# Mutations in a minibinder against the metal-dependent hydrolase YfiT

The target was the metal-dependent hydrolase YfiT, and the starting design was a helical, 69-residue minibinder.

Target sequence: MLKNQFPIGKFQKPDRYSVEDLNTWIDAIEELPDILTTLTTNASAEERHAIYREGSFDVQTLIHHIADSHMHGFIRTKQTLTEDHPFVTSFLQDAWAEAPDNQAPLEYSLELIDGMHKRWAILLRDLPIEAFDRTFYHPEEGEGRLADLVAKMAWHGNHHLEHIKLALKEIEES

Starting binder sequence: GFTFEELFAENLKDPELARALASLKPEEQEQGQRFLSTIKDPEERRAKAREFAESAVKRLRSQEERAAR

Predicted structure:
Amino acid sequence: MLKNQFPIGKFQKPDRYSVEDLNTWIDAIEELPDILTTLTTNASAEERHAIYREGSFDVQTLIHHIADSHMHGFIRTKQTLTEDHPFVTSFLQDAWAEAPDNQAPLEYSLELIDGMHKRWAILLRDLPIEAFDRTFYHPEEGEGRLADLVAKMAWHGNHHLEHIKLALKEIEES
Amino acid sequence: GFTFEELFAENLKDPELARALASLKPEEQEQGQRFLSTIKDPEERRAKAREFAESAVKRLRSQEERAAR
């Protein structure tokens, strides 16, 4: 059951990174919205409320959570590029998931993710390599580089993508 | 719990750290205070407070260097 919680393993902050690493992470960010849409846009009510393990978020909540989390990621990206060592904001993800808008159709968050990730990929691909060494401070996680943030967001998207696949697989096999 | 001044008491004795901490926006101070107040081990809490204060110095010095150009 730990496989269901961390289907691609826990995030590991990169020590060193290459242009190839950056391109891999940016490709993942760019590609995620179409993959999510393909998996979920025609999902039944039962599928939208499927879970990947006992007590987990369901498919709809996972889509909204990706949108919420990645809004912070996108904002932090722009803060890191435009400010000197910015102090970024943490957020209370469980409290956000409990807000009433999480009952909204998942399609609203698919649209948000799509527009946001397209702009995000354009931004990141236009940067000189040294921009990815710019730093920020997270009040809980400490100092990070833009490269660390990009790697984490690529992992985070794929992490929850696999949760969605697991949840949908459970319904097909039951 | 802890006030901001209590959490940063040691750091506030250093003029550079004190000035940088004073440059923080209220919401930045509040987030730091909230997180640091959750740390039960006093040694860990002091280390994280120092890390926070040093990052404030890093930001302030970079801003001042840009302005001096």

The target site comprised loop residues Asp84 to Phe87, Thr89, Ser90, Pro139 and Glu140, and strand residues Thr135 to Tyr137 and Glu143. All structures and outcomes were computed, not measured. Below, mutated residues belong to the binder and their contact partners to the target.

## Leu24 to Arg

Leu24, in a binder loop, rested against the target's Phe87. With arginine there, the starting design remained much the better predicted binder. The variant could not be placed reliably, probably because a charge suited the aromatic ring poorly.

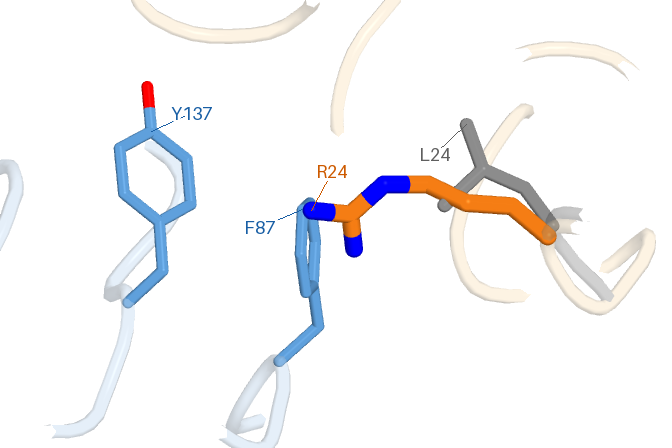
Leu24 (gray) to Arg (orange), overlaid on the earlier pose, with target Phe87 and Tyr137 (blue). Dashes in these pictures mark polar contacts in a single prediction; only those that persist from model to model count as bonds in the text.

## Phe52 to Glu

Phe52, in helix 4, lay against Phe87 and Tyr137. All told, the glutamate variant was predicted to bind far more weakly. Its position was uncertain, suggesting that this aromatic patch needed a nonpolar partner.

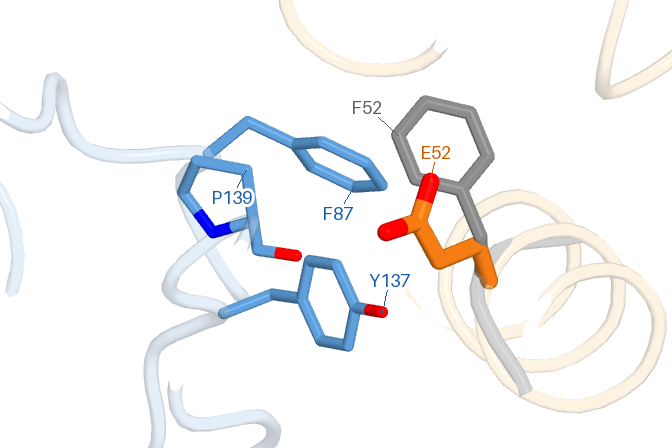
Phe52 to Glu, overlaid on the earlier pose, with target Phe87, Tyr137 and Pro139.

## Gln63 to Arg

Gln63, in helix 4, grazed Asp84. The computed verdict on arginine was reduced binding. Despite its complementary charge, Arg63 made no lasting target contact, so a marginal interaction was apparently lost without replacement.

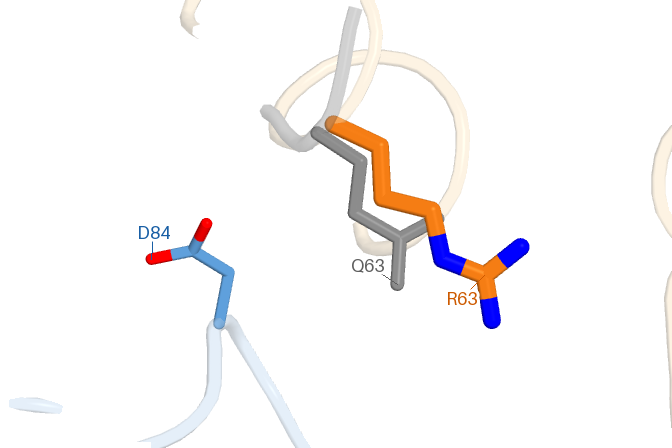
Gln63 to Arg, with target Asp84.

## Phe52 to Ala, Ala56 to Leu and Arg59 to Leu

Along helix 4, Phe52 met Phe87 and Tyr137, Ala56 brushed Phe87, and Arg59 lay against His85 and Phe87. Of the two designs, the starting one was by far the better predicted binder. No reliable complex emerged. Losing the aromatic ring was a plausible but unisolated cause.

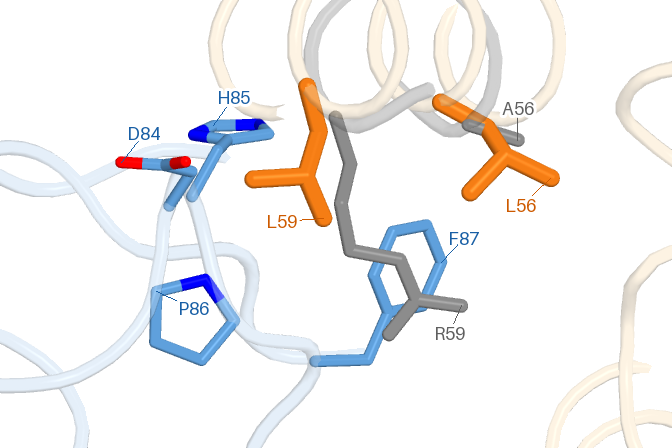
Arg59 to Leu and Ala56 to Leu, overlaid on the earlier pose, with target Asp84 through Phe87.

## Gln29 to Leu, Gln31 to Glu and Ser55 to Ala

In helix 3, Gln29 had no stable partner, while Gln31 touched Thr89 and Pro139 and hydrogen-bonded to Ser90. Ser55, in helix 4, hydrogen-bonded to His85 and touched Phe87 and Tyr137. Introduced together, the mutations severely compromised predicted affinity. The binding mode was unresolved, though removing the Ser55 hydroxyl may have contributed.

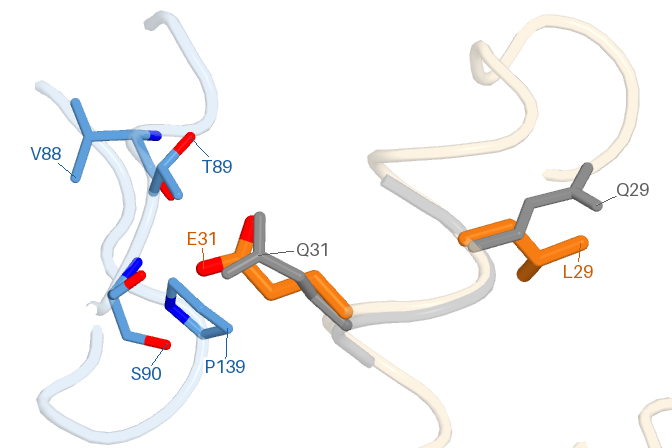
Gln31 to Glu and Gln29 to Leu, overlaid on the earlier pose, with target Thr89, Ser90 and Pro139.

## Phe35 to Ile, Lys48 to Gln and Gln63 to Ala

Phe35, in helix 3, covered Pro139 and Glu140; in helix 4, Lys48 grazed Tyr137 and Gln63 grazed Asp84. With these mutations in place, modelled binding fell sharply. No dependable placement was found, perhaps because isoleucine could not replace a flat ring against proline.

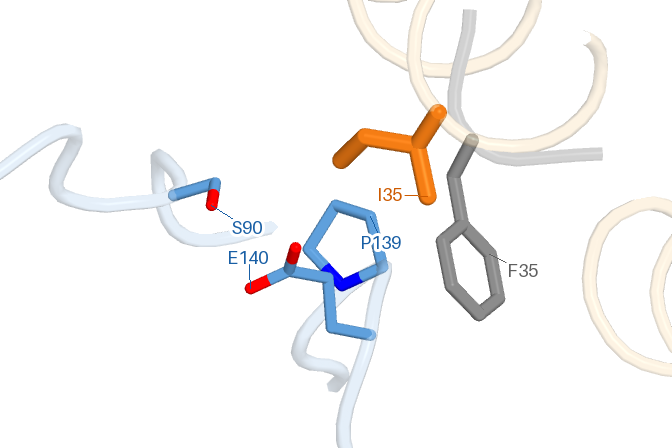
Phe35 to Ile, with target Ser90, Pro139 and Glu140.

## Glu54 to Asp

Glu54, in helix 4, made no persistent target contact. The aspartate variant roughly matched the starting design in predicted binding. The shorter acid also lacked a partner, which probably explained its neutrality, and it was not retained.

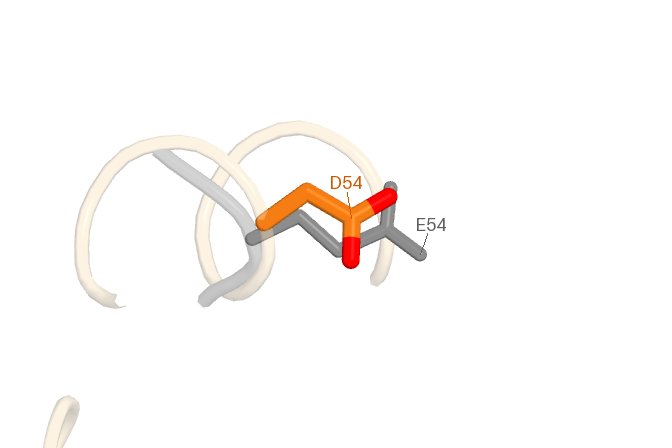
Glu54 to Asp, with no target residue near enough to draw.

## Glu28 to Asp, Gln31 to Glu and Ser55 to His

Glu28, in helix 3, touched Phe87; Gln31 engaged Thr89, Ser90 and Pro139; and Ser55 met His85, Phe87 and Tyr137. Overall, this variant was predicted to bind more strongly, and it became the best design so far.

Asp28 stayed against Phe87, and Glu31 still touched Pro139 and hydrogen-bonded to Ser90. His55 hydrogen-bonded to the His85 backbone and to Glu143, keeping serine's neighbours while also reaching Thr135 and Phe136. Elsewhere, binder Phe35, Glu51 and Ala56 settled against Ser90, Tyr137 and Phe87, respectively. Histidine plausibly filled space between the target's loop and strands, although no mutation was tested alone.

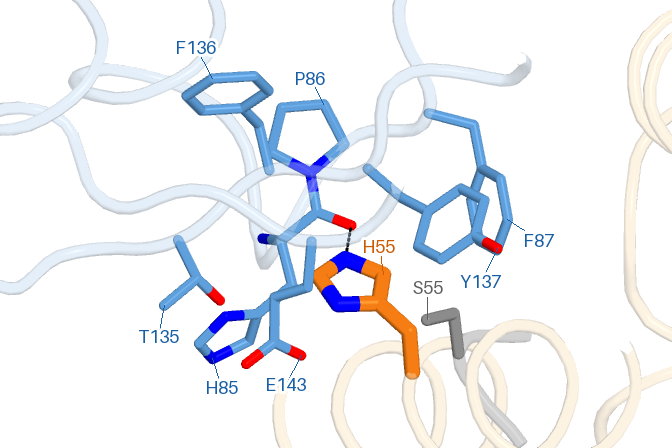
Ser55 to His, with target His85, Phe87, Thr135, Phe136, Tyr137 and Glu143.

## Lys58 to Ser

Lys58, in helix 4, lay along His85 and formed a salt bridge with Glu143. The predicted verdict on serine was greatly reduced binding. Ser58 still touched His85, making the lost salt bridge the likely cause. The Glu31 bond to the Ser90 side chain also disappeared, as did contacts from binder Ala56 and Gln63.

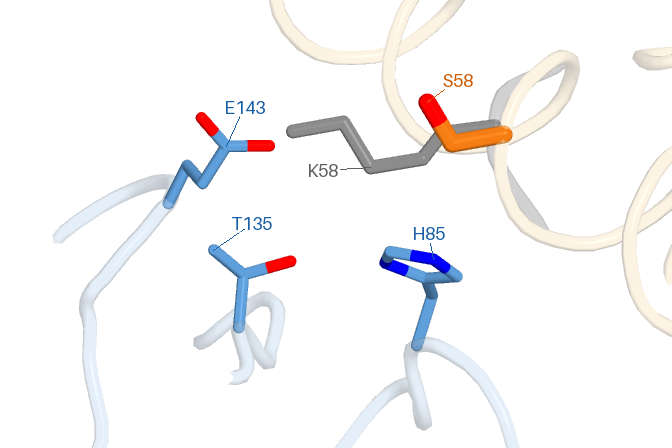
Lys58 to Ser, with target His85, Thr135 and Glu143.

## Asp28 to Glu, Glu31 to Gln and Phe35 to Tyr

Asp28 touched Phe87, Glu31 engaged Ser90 and Pro139, and Phe35 covered Ser90, Pro139 and Glu140. Between this variant and the best design so far, the latter was much the better predicted binder. Glu28 kept Phe87, but Gln31 bonded to the Val88 backbone instead of Ser90, and Tyr35 retained only Pro139 and Glu140. Releasing Ser90 may have contributed.

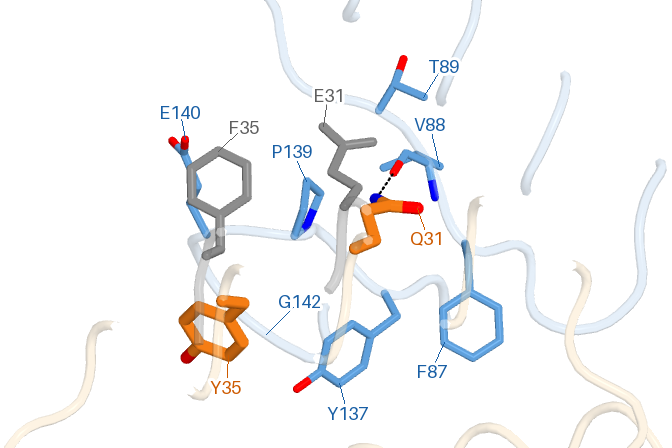
Phe35 to Tyr and Glu31 to Gln, with target Val88, Thr89, Pro139 and Glu140.

## Glu27 to Gln

Glu27, in helix 3, had no consistent partner. Introduced into the binder, glutamine improved predicted affinity and was carried forward. Gln27 only skimmed Thr89, too little to explain the gain; removing a charge near binder Asp28 and Glu31 may have helped.

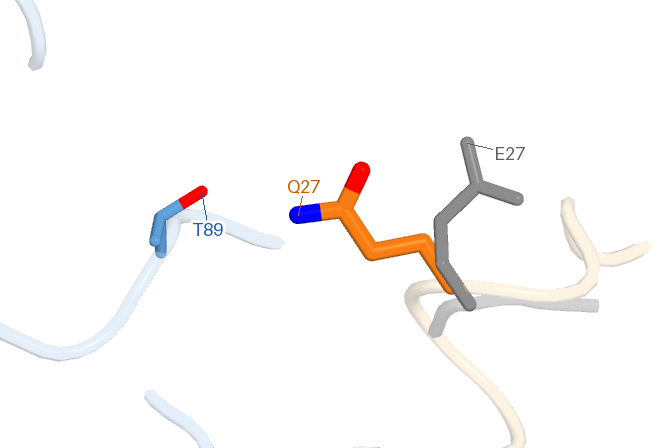
Glu27 to Gln, with target Thr89.

## Leu24 to His, Phe52 to Ile and Ala56 to Ser

All three original residues bordered Phe87, and Phe52 also met Tyr137. With the replacements in place, predicted binding fell steeply. The complex was poorly defined, consistent with disruption of the nonpolar surface around Phe87.

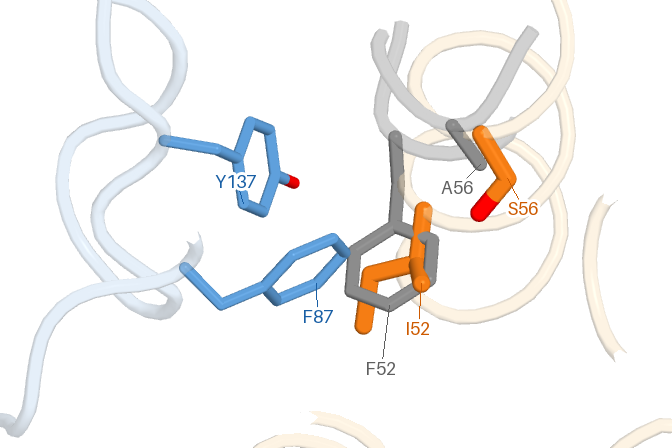
Phe52 to Ile and Ala56 to Ser, with target Phe87 and Tyr137.

## Phe52 to Glu, revisited

Phe52 still rested on Phe87 and Tyr137. Against the glutamate variant, the best design so far remained the far stronger predicted binder. Placement was again unreliable, suggesting that the retained mutations could not offset a carboxylate at this aromatic patch.

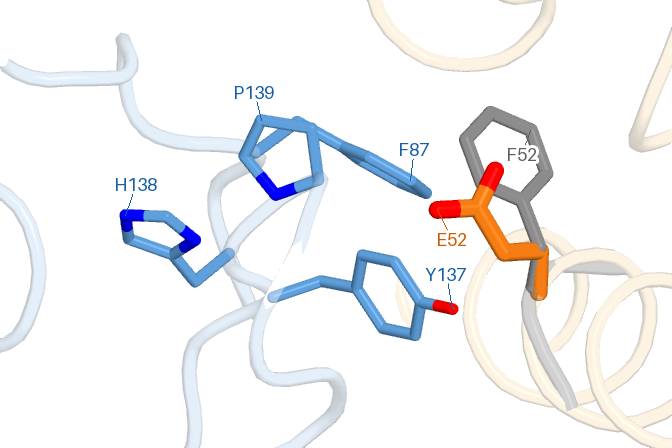
Phe52 to Glu, overlaid on the earlier pose, with target Phe87, Tyr137, His138 and Pro139.

## Asp28 to Gly, Glu51 to Arg and Ser62 to Gly

Asp28 touched Phe87; in helix 4, Glu51 touched Tyr137 and Ser62 hydrogen-bonded to Asp84. Altogether, the variant was expected to bind far more weakly. Those contacts faded or vanished, and binder His55 lost Thr135, Phe136 and its Glu143 hydrogen bond, although Gln27 gained a bond to Thr89. The glycines may also have loosened the helices.

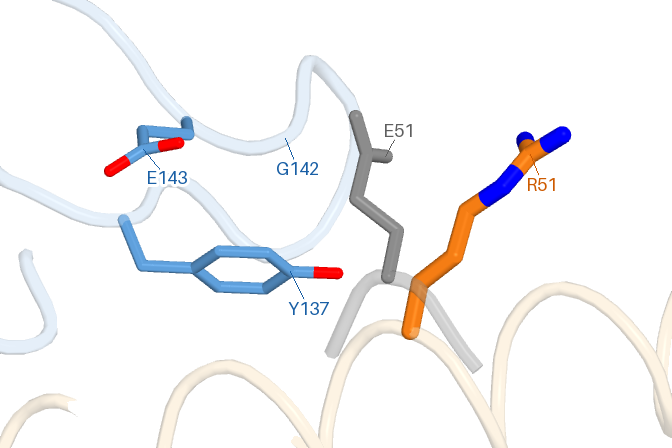
Glu51 to Arg, with target Tyr137, Gly142 and Glu143.

## Leu17 to Lys, Ser37 to Asn and Glu65 to Ala

These residues, in helices 2, 3 and 4 respectively, lacked stable target contacts. The computed verdict was improved binding, and all three mutations were kept. The new residues also had no steady partners, while the binder's Phe52 backbone gained a hydrogen bond to Tyr137 and Glu51 lost contact with that ring. The contacts did not clearly explain the gain.

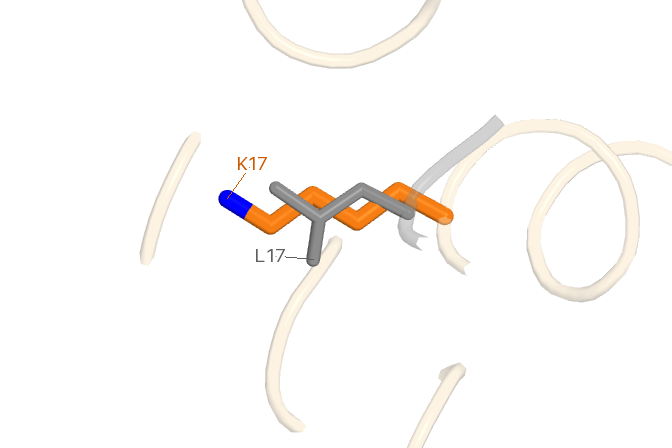
Leu17 to Lys, with no target residue near enough to draw.

## Glu31 to Gln, Phe35 to Tyr and Lys58 to Arg

Glu31 engaged Thr89, Ser90 and Pro139; Phe35 covered Pro139 and Glu140; and Lys58 met His85 and Glu143. Of the two designs, the best so far was much the stronger predicted binder. Gln31 bonded to the Val88 and Ser90 backbones but not the Ser90 side chain, Tyr35 kept phenylalanine's partners, and Arg58 preserved the salt bridge but left His85. Either loss, or the added hydroxyl, could have mattered.

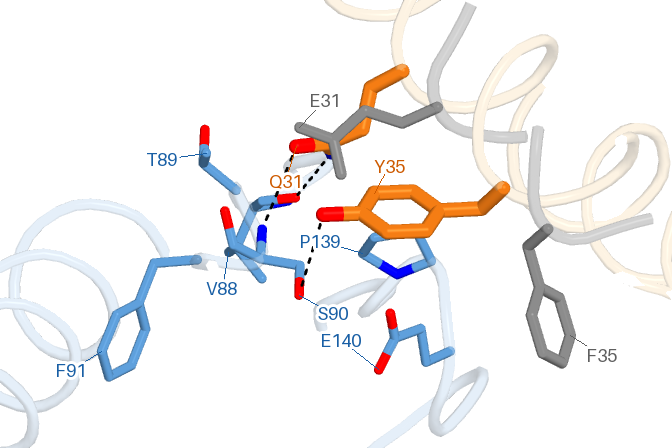
Glu31 to Gln and Phe35 to Tyr, with target Val88, Thr89, Ser90, Pro139 and Glu140.

## The final design and the target's preferences

The best design overall carried Lys17, Gln27, Asp28, Glu31, Asn37, His55 and Ala65. It was predicted to bind far better than the start, with a confidently modelled interface.

Final binder sequence: GFTFEELFAENLKDPEKARALASLKPQDQEEGQRFLNTIKDPEERRAKAREFAEHAVKRLRSQEARAAR

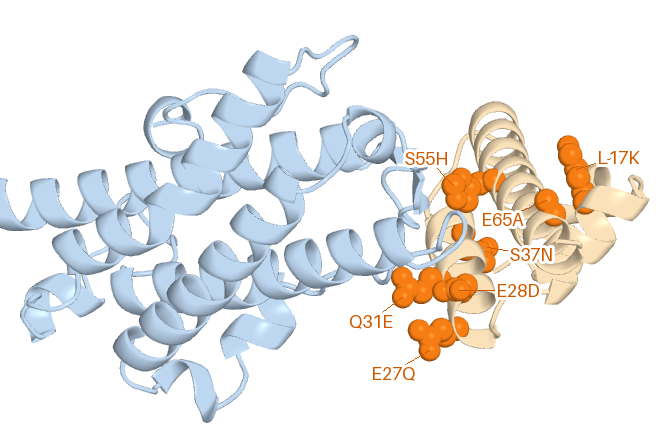
The final complex, with the target pale blue, the binder pale orange and side chains differing from the start as orange spheres.

The predictions favored nonpolar binder residues around the target's Phe87 and Tyr137, chiefly Leu24 and aromatic Phe52, with Ala56 alongside. They also favored a positive Lys58 opposite Glu143 and neutral glutamine at position 27. Combined mutations supported His55 spanning His85 and Glu143, Glu31 hydrogen-bonding to Ser90, and Phe35 over Pro139. Binder Asp28 and Arg59 flanked Phe87, while polar Ser62, Gln63 and Arg66 met Asp84.

The predictions disfavored arginine at binder positions 24 and 63, glutamate at 52 and serine at 58. Less certainly, they argued against glycines in the contacting helices and against pairing Gln31 with Tyr35.